The target was a DUF2267 domain-containing protein from a Patescibacteria bacterium.

Target sequence: MSTSGTPLEKIIDALELDQLPADEQEEIMSDIGALIFQSTMMNLMQVMDPETKEEFGKMVESDASEDEVSAFISSRVPNSDTIVQSTIDEMVDDILAVTGPVAA

Starting nanobody, numbered sequentially like the target: EVQLLESGGGLVQPGGSLRLSCAASGRIFSIIRMAWFRQAPGKERELVSEIGLGGSTNYADSVKGRFTISRDNSKNTLYLQMNSLKPEDTAVYYCNAIPLSPDGLGEYWGQGTLVTVSS

Folding the sequences together gives this model.
Amino acid sequence: MSTSGTPLEKIIDALELDQLPADEQEEIMSDIGALIFQSTMMNLMQVMDPETKEEFGKMVESDASEDEVSAFISSRVPNSDTIVQSTIDEMVDDILAVTGPVAA
Amino acid sequence: EVQLLESGGGLVQPGGSLRLSCAASGRIFSIIRMAWFRQAPGKERELVSEIGLGGSTNYADSVKGRFTISRDNSKNTLYLQMNSLKPEDTAVYYCNAIPLSPDGLGEYWGQGTLVTVSS
Repeated sequence: MSTSGTPLEKIIDALELDQLPADEQEEIMSDIGALIFQSTMMNLMQVMDPETKEEFGKMVESDASEDEVSAFISSRVPNSDTIVQSTIDEMVDDILAVTGPVAA
Repeated sequence: EVQLLESGGGLVQPGGSLRLSCAASGRIFSIIRMAWFRQAPGKERELVSEIGLGGSTNYADSVKGRFTISRDNSKNTLYLQMNSLKPEDTAVYYCNAIPLSPDGLGEYWGQGTLVTVSS
């Protein structure tokens, strides 16, 4: 396995989820993924100017599809891909920090 | 809820070329990793190539210099350009993706597309 692994692989390994029944593993991954998504949205909003943030908020309150949200982000938030990736990396690092030395 | 659909497979002579496509649909905000795997008859599934959200790529040694992975984030579509095809490339090719959505992270697989390289 690569030392960098995918974010999914890193989370599964750090939390030893592969030792759980499949339905428990899916539930935990769903919860972690929802937190990652929320953190990503917050970090993207923090770099929006007030006008863009207002438009984004209205879009989220409406029935906008994920495709529409993604297109809005891509066009209005420069470096959005970087923000998404760094948010995921930070969340993985936080999980690793909690699970690693705590056992000692 | 996320679906991956491969296309572009077929029969081709050695030295020929094919271009595979994989369209992702469903509740997707962003796809943080996409990859091509293949499985030849009687063999285990193996990674062919992968591409990250920022465009970083990785290739199996057996395909380096012959295959090119790419993605179009605006269409959530993954591509594999396969050149200088050999009989050893005969396999079912599978699309694999890790999308981020409001429901979280998950790993999804397509149904596969058959590539046959034969004279």

Every structure and binding outcome here was predicted by computation, and none was measured.

## Variant 1

We begin in the binder's CDR3 with P102->S/L105->W, which was predicted to impair binding. P102 had rested against target F37 and E66, while L105 only grazed target M29, G33 and I36. The variant could not be placed reliably on the target, and either replacement might have been responsible. The starting design remained our reference, the best so far.

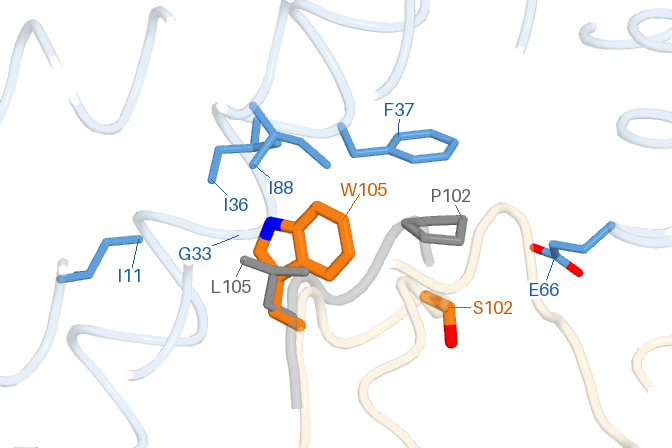
P102->S/L105->W overlaid on the earlier pose near target I36, F37 and E66, with old side chains gray, new ones orange and target residues blue. Dashes in these pictures mark polar contacts in a single prediction; the description keeps to bonds found in a majority of the models.

## Variant 2

I28->L, in CDR1, scored below the reference. The isoleucine had only brushed target E66 and D67, yet with leucine the binding position became uncertain. Such slight contacts do not explain the loss, though moving the side chain's branch point may have disturbed the loop.

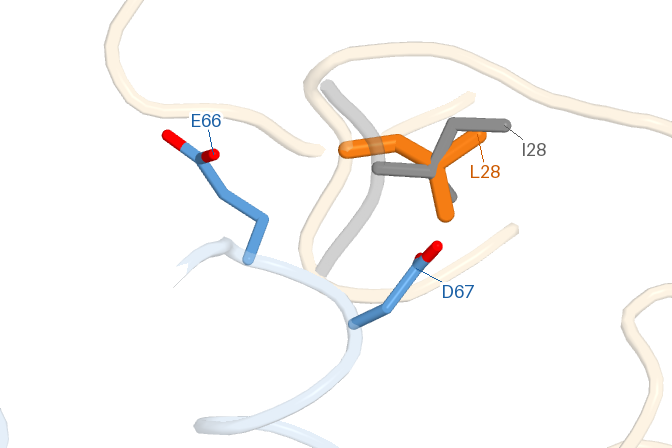
I28->L beside target E66 and D67.

## Variant 3

I98->T/P102->M, both in CDR3, scored about level with the reference and was not kept. Methionine preserved proline's contacts with target F37 and E66, whereas threonine lost isoleucine's steady contact with target T6. The binder shifted, and its F29 let go of target L44 and V69. So proline was apparently not the only workable residue at 102.

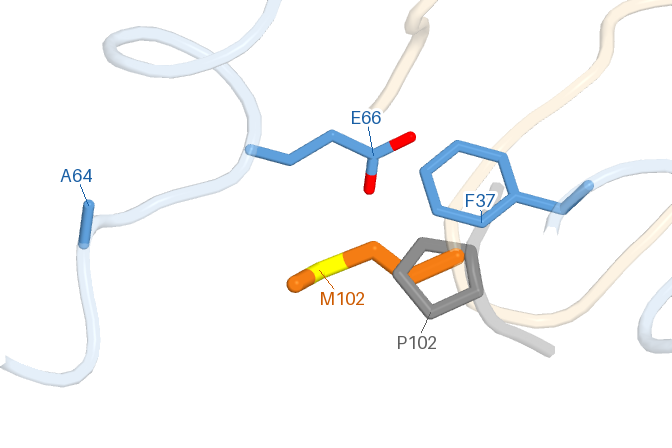
P102->M with target F37, A64 and E66.

## Variant 4

G104->Y, in CDR3, was predicted to improve binding. Glycine, having no side chain, had made only passing contact with target S30, G33 and A34. Tyrosine lay against target E26, M29 and S30, and nearby, binder L100 gained contact with target I36 and binder L105 with target M29. The ring probably covered unused helix surface and helped seat the loop. This became the reference.

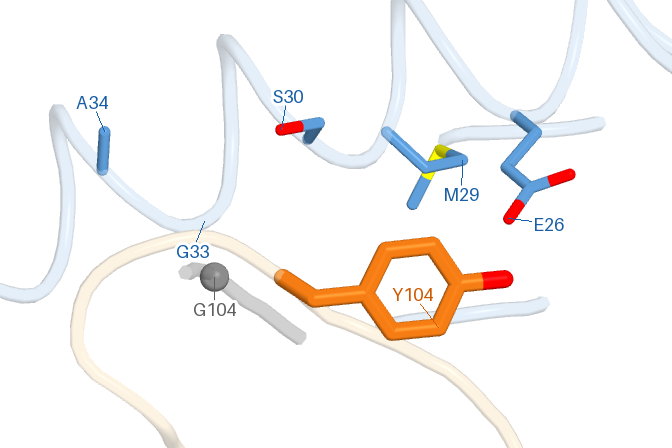
G104->Y among target E26, M29, S30, G33 and A34.

## Variant 5

With P102->R, the design was expected to be a much weaker binder. Proline had sat against target F37 and E66, and the arginine variant found no dependable binding position. You might have hoped for a salt bridge to E66, but a long, charged side chain may be a poor substitute for a nonpolar one beside F37.

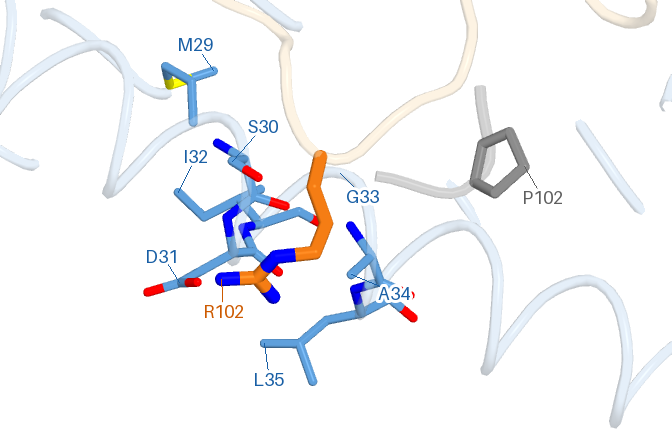
P102->R overlaid on the earlier pose, with target M29 through L35.

## Variant 6

L105->F was superior by the score. In the reference, this CDR3 leucine touched target L8 and M29 and shared a backbone hydrogen bond with M29. Phenylalanine lacked that bond, but kept both neighbors and reached target P7, I11 and I36 as well. The broad ring seems to have filled this hydrophobic patch more completely. The new reference carried both Y104 and F105.

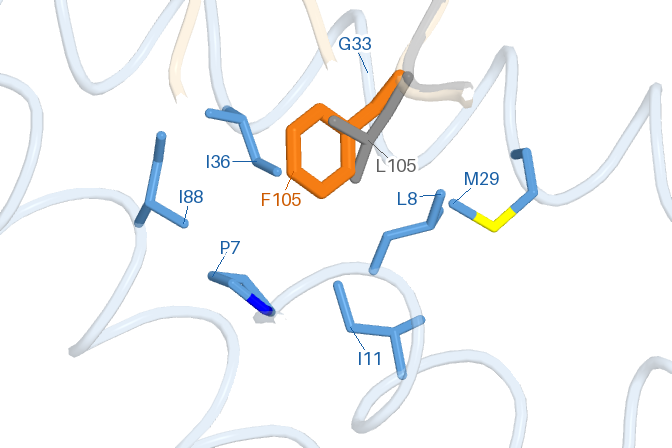
L105->F among target P7, L8, I11, M29 and I36.

## Variant 7

P102->R, tried on this updated reference, was predicted to diminish binding sharply. Once more, proline's contacts with target F37 and E66 gave way to an uncertain placement. The added aromatic rings evidently could not compensate.

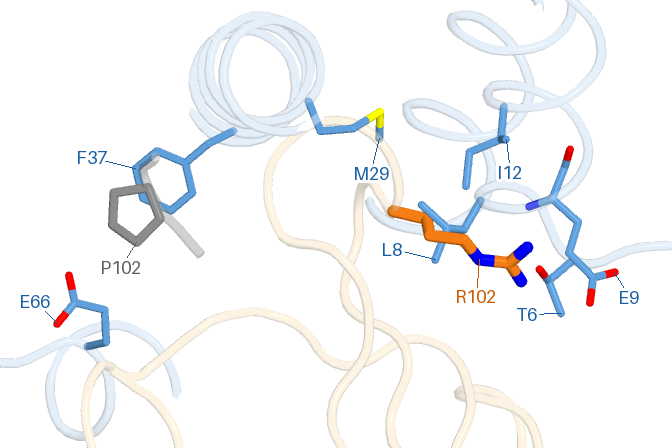
P102->R overlaid on the earlier pose, with target L8, M29, F37 and E66.

## Variant 8

S101->T/P102->R scored far below the reference. Binder S101 had lightly touched target G33 and F37, next to the proline's contacts with F37 and E66. No convincing arrangement emerged for the variant. Since arginine alone had fared similarly, we learned little about threonine.

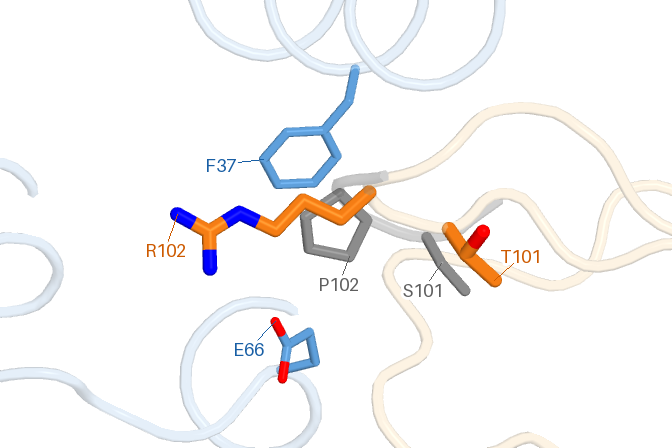
S101->T/P102->R overlaid on the earlier pose near target F37 and E66.

## Variant 9

R33->D/P102->R was predicted to impair binding severely. It reversed the charge of a CDR1 residue lying against target T6 and again removed the proline from target F37 and E66. The complex could not be modelled with confidence, and R102 obscured any effect of the aspartate.

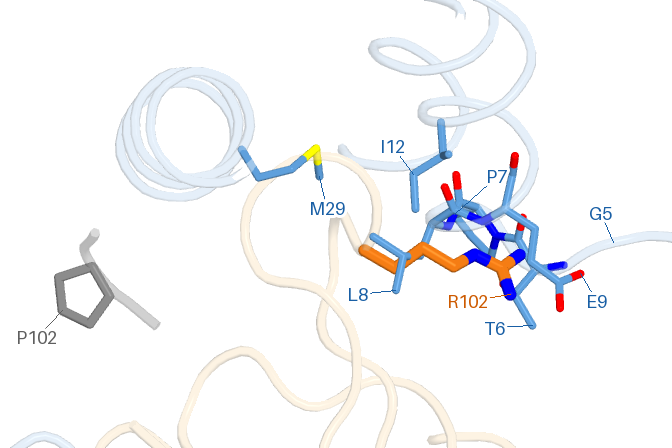
P102->R overlaid on the earlier pose, with target T6, P7, L8, E9 and M29.

## Variant 10

S30->R, in the binder's CDR1, was far inferior by the score. The serine had just skimmed target V84, and with arginine there was no well-defined binding position. Perhaps the extra positive charge was unwelcome in a loop already holding R27 and R33, but the contacts could not tell us.

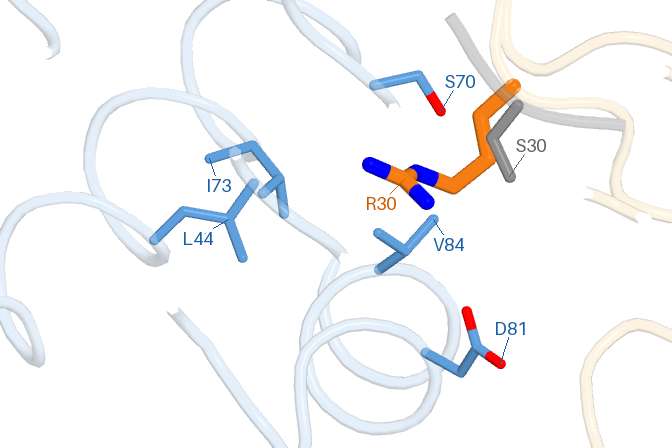
Binder S30->R overlaid on the earlier pose near target S70, I73, D81 and V84.

## Variant 11

On its own, R33->D was predicted to diminish binding greatly. Arginine had leaned on target T6, which the shorter aspartate scarcely reached, and binder I98 lost its contact with T6 too. The hold on this target loop appeared to loosen, although that seems a small change for so large a drop.

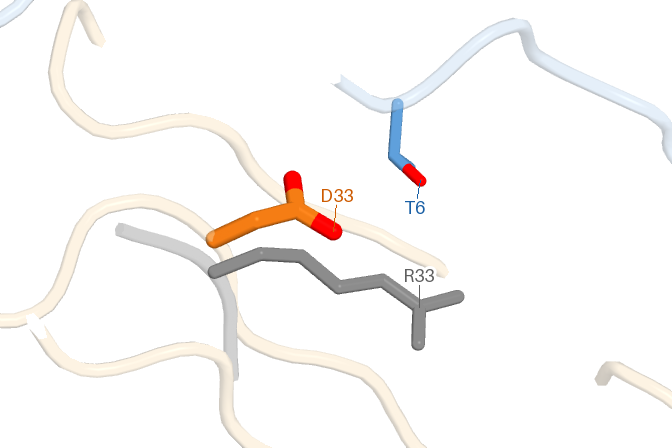
R33->D beside target T6.

## Variant 12

L100->W, in CDR3, scored well below the reference. Leucine had nestled against target I36 and F37. Tryptophan reached target F37, T40, M41, L44, F56 and V69, with a hydrogen bond to T40, and the binder shifted. Binder S30 now met target V69, and binder L53 met target S70 and I73.

That sounds like a richer interface, but consider the cost. Binder R27 lost its contact and salt bridge with target E66, and binder F29 lost its backbone hydrogen bond to target S70. The bulky ring had entered much of the patch that F29 occupied in the reference, probably pushing CDR1 out of place.

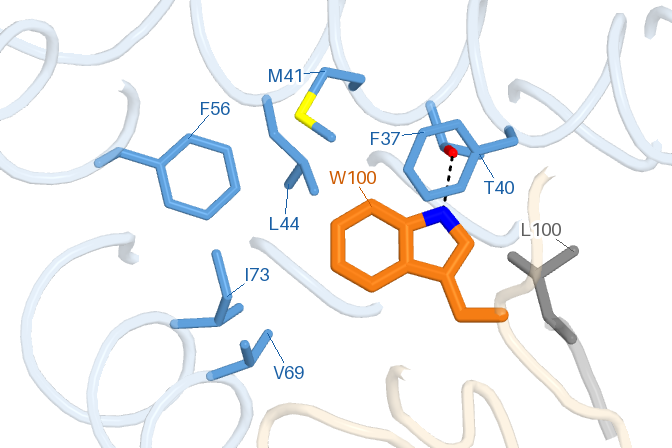
L100->W among target F37, T40, M41, L44, F56 and V69.

## Variant 13

S30->R/P102->R was expected to be a far weaker binder than the reference. The serine's faint contact with target V84 and the proline's contacts with target F37 and E66 gave way to an unresolved placement. Each arginine had scored poorly alone, and neither rescued the other.

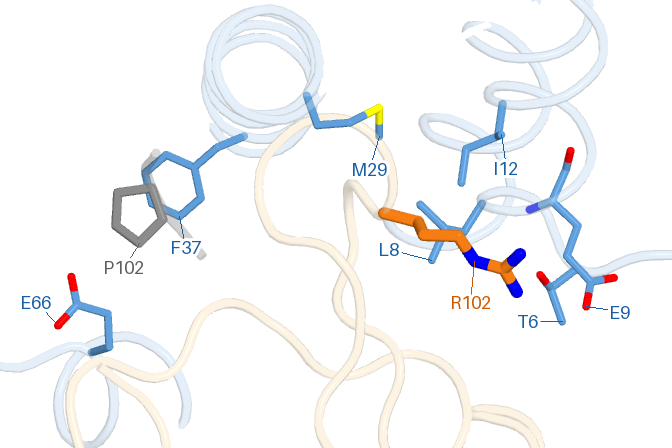
P102->R overlaid on the earlier pose, with target T6, L8, M29, F37 and E66.

## Variant 14

R33->N was predicted to impair binding substantially. With a short, neutral amide replacing the arginine that had touched target T6, the binder had no trustworthy position. So the earlier drop with aspartate was probably not just a matter of introducing negative charge.

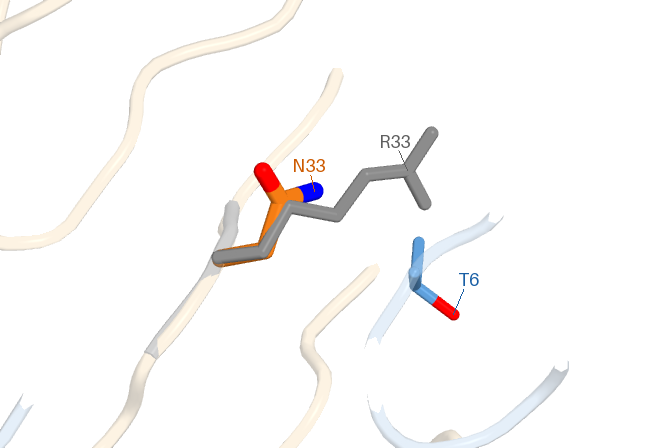
R33->N overlaid on the earlier pose beside target T6.

## Variant 15

I32->A, in CDR1, scored far below the reference. Isoleucine had made a hydrophobic contact with target I88, and the alanine variant could not be positioned reliably. A methyl group was presumably too small to maintain that contact or support the loop.

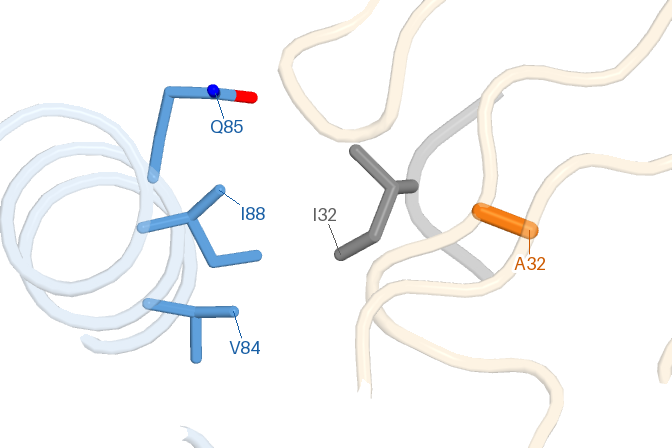
I32->A overlaid on the earlier pose near target V84, Q85 and I88.

## Variant 16

S30->R/R33->D was predicted to boost binding. Where serine had merely grazed target V84, binder R30 formed hydrogen bonds to target S70, including its backbone, and to S74 and S80, plus a salt bridge with target D81. Binder D33 lay against target T6, as arginine had, while binder F105 lost contact with target P7.

Remember that each replacement alone had scored far below this same reference. Arginine's long, hydrogen-bonding side chain suited the cluster of serines and aspartate, but was seen there only with D33 present. Perhaps the aspartate balanced the loop's charge, though the contacts do not establish why the two needed each other. The pair joined Y104 and F105 in the reference.

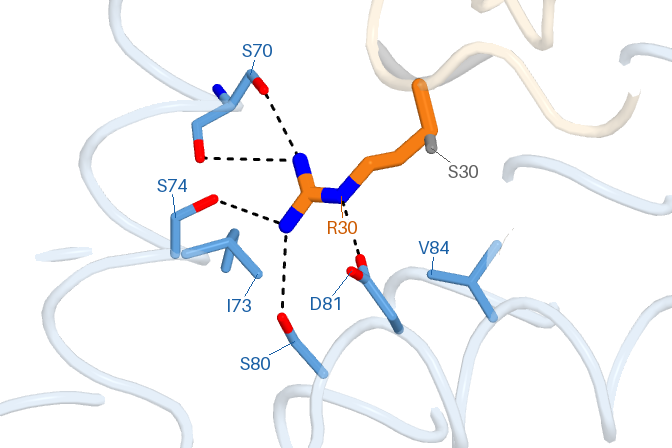
Binder S30->R among target S70, I73, S74, S80, D81 and V84.

## Variant 17

D33->F was inferior by the score. Phenylalanine still touched target T6, but binder Y104 lost its contact with target S30. The ring gained no new partner, and it removed the negative charge that may have helped accommodate binder R30.

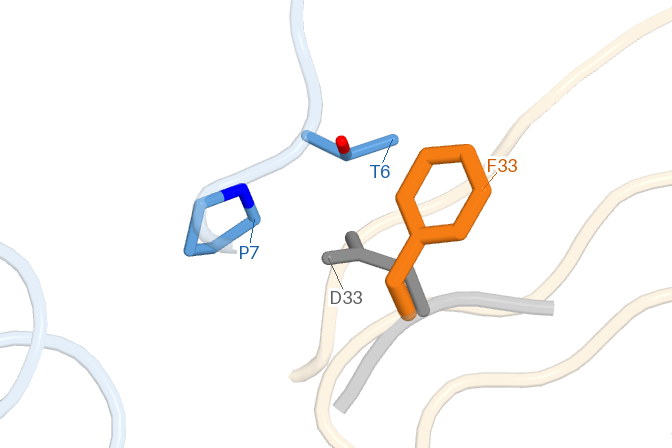
D33->F beside target T6 and P7.

## Variant 18

F105->I was predicted to diminish binding. Phenylalanine had fitted among target L8, I11, M29 and I36, whereas isoleucine turned up at a different site, against target D94 and I95. Binder F29 also lost target L44, binder I98 lost target T6, and binder L100 lost target F37. Hydrophobicity alone was apparently insufficient, and the smaller, branched side chain may have anchored the loop less well.

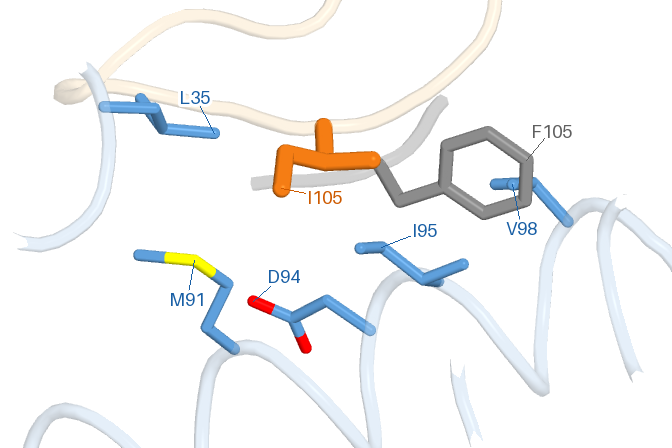
F105->I with the old binder overlaid on the new pose, near target M91, D94 and I95.

## What the target wants

The best design overall was variant 16, carrying S30->R/R33->D/G104->Y/L105->F. It scored far above the start, with a moderately confident predicted interface.

Final sequence: EVQLLESGGGLVQPGGSLRLSCAASGRIFRIIDMAWFRQAPGKERELVSEIGLGGSTNYADSVKGRFTISRDNSKNTLYLQMNSLKPEDTAVYYCNAIPLSPDYFGEYWGQGTLVTVSS

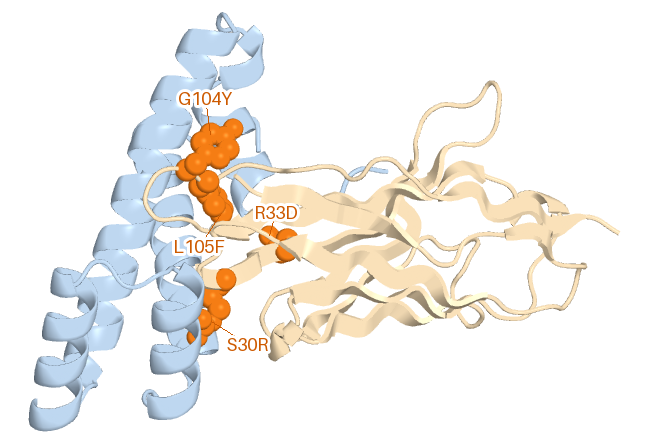
The whole final complex, with the target pale blue, the binder pale orange and side chains differing from the start as orange spheres.

So what did the predictions favor? They favored hydrophobic side chains sized to fit the target's helices. In CDR3, that meant phenylalanine at 105 against target L8, I11, M29 and I36, and tyrosine at 104 along target E26, M29 and S30. Leucine at 100 and proline at 102 covered target F37. In CDR1, I32 met target I88, and F29, never itself varied, occupied the patch around target F37, M41, L44, V69 and I73. Binder L53 and I98 added contacts with target V84 and T6, respectively.

Polar interactions completed the modelled interface. Binder R27 paired with target E66, binder D103 made a backbone hydrogen bond to target S30, and binder R30 engaged target D81 and the neighboring serines, an arrangement favored only with aspartate at 33.

The predictions argued against arginine at 102, tryptophan at 100, alanine at 32, isoleucine at 105 and even leucine at 28. They also disfavored changing 30 or 33 separately. Above all, they favored adding contacts while leaving the existing anchors in place.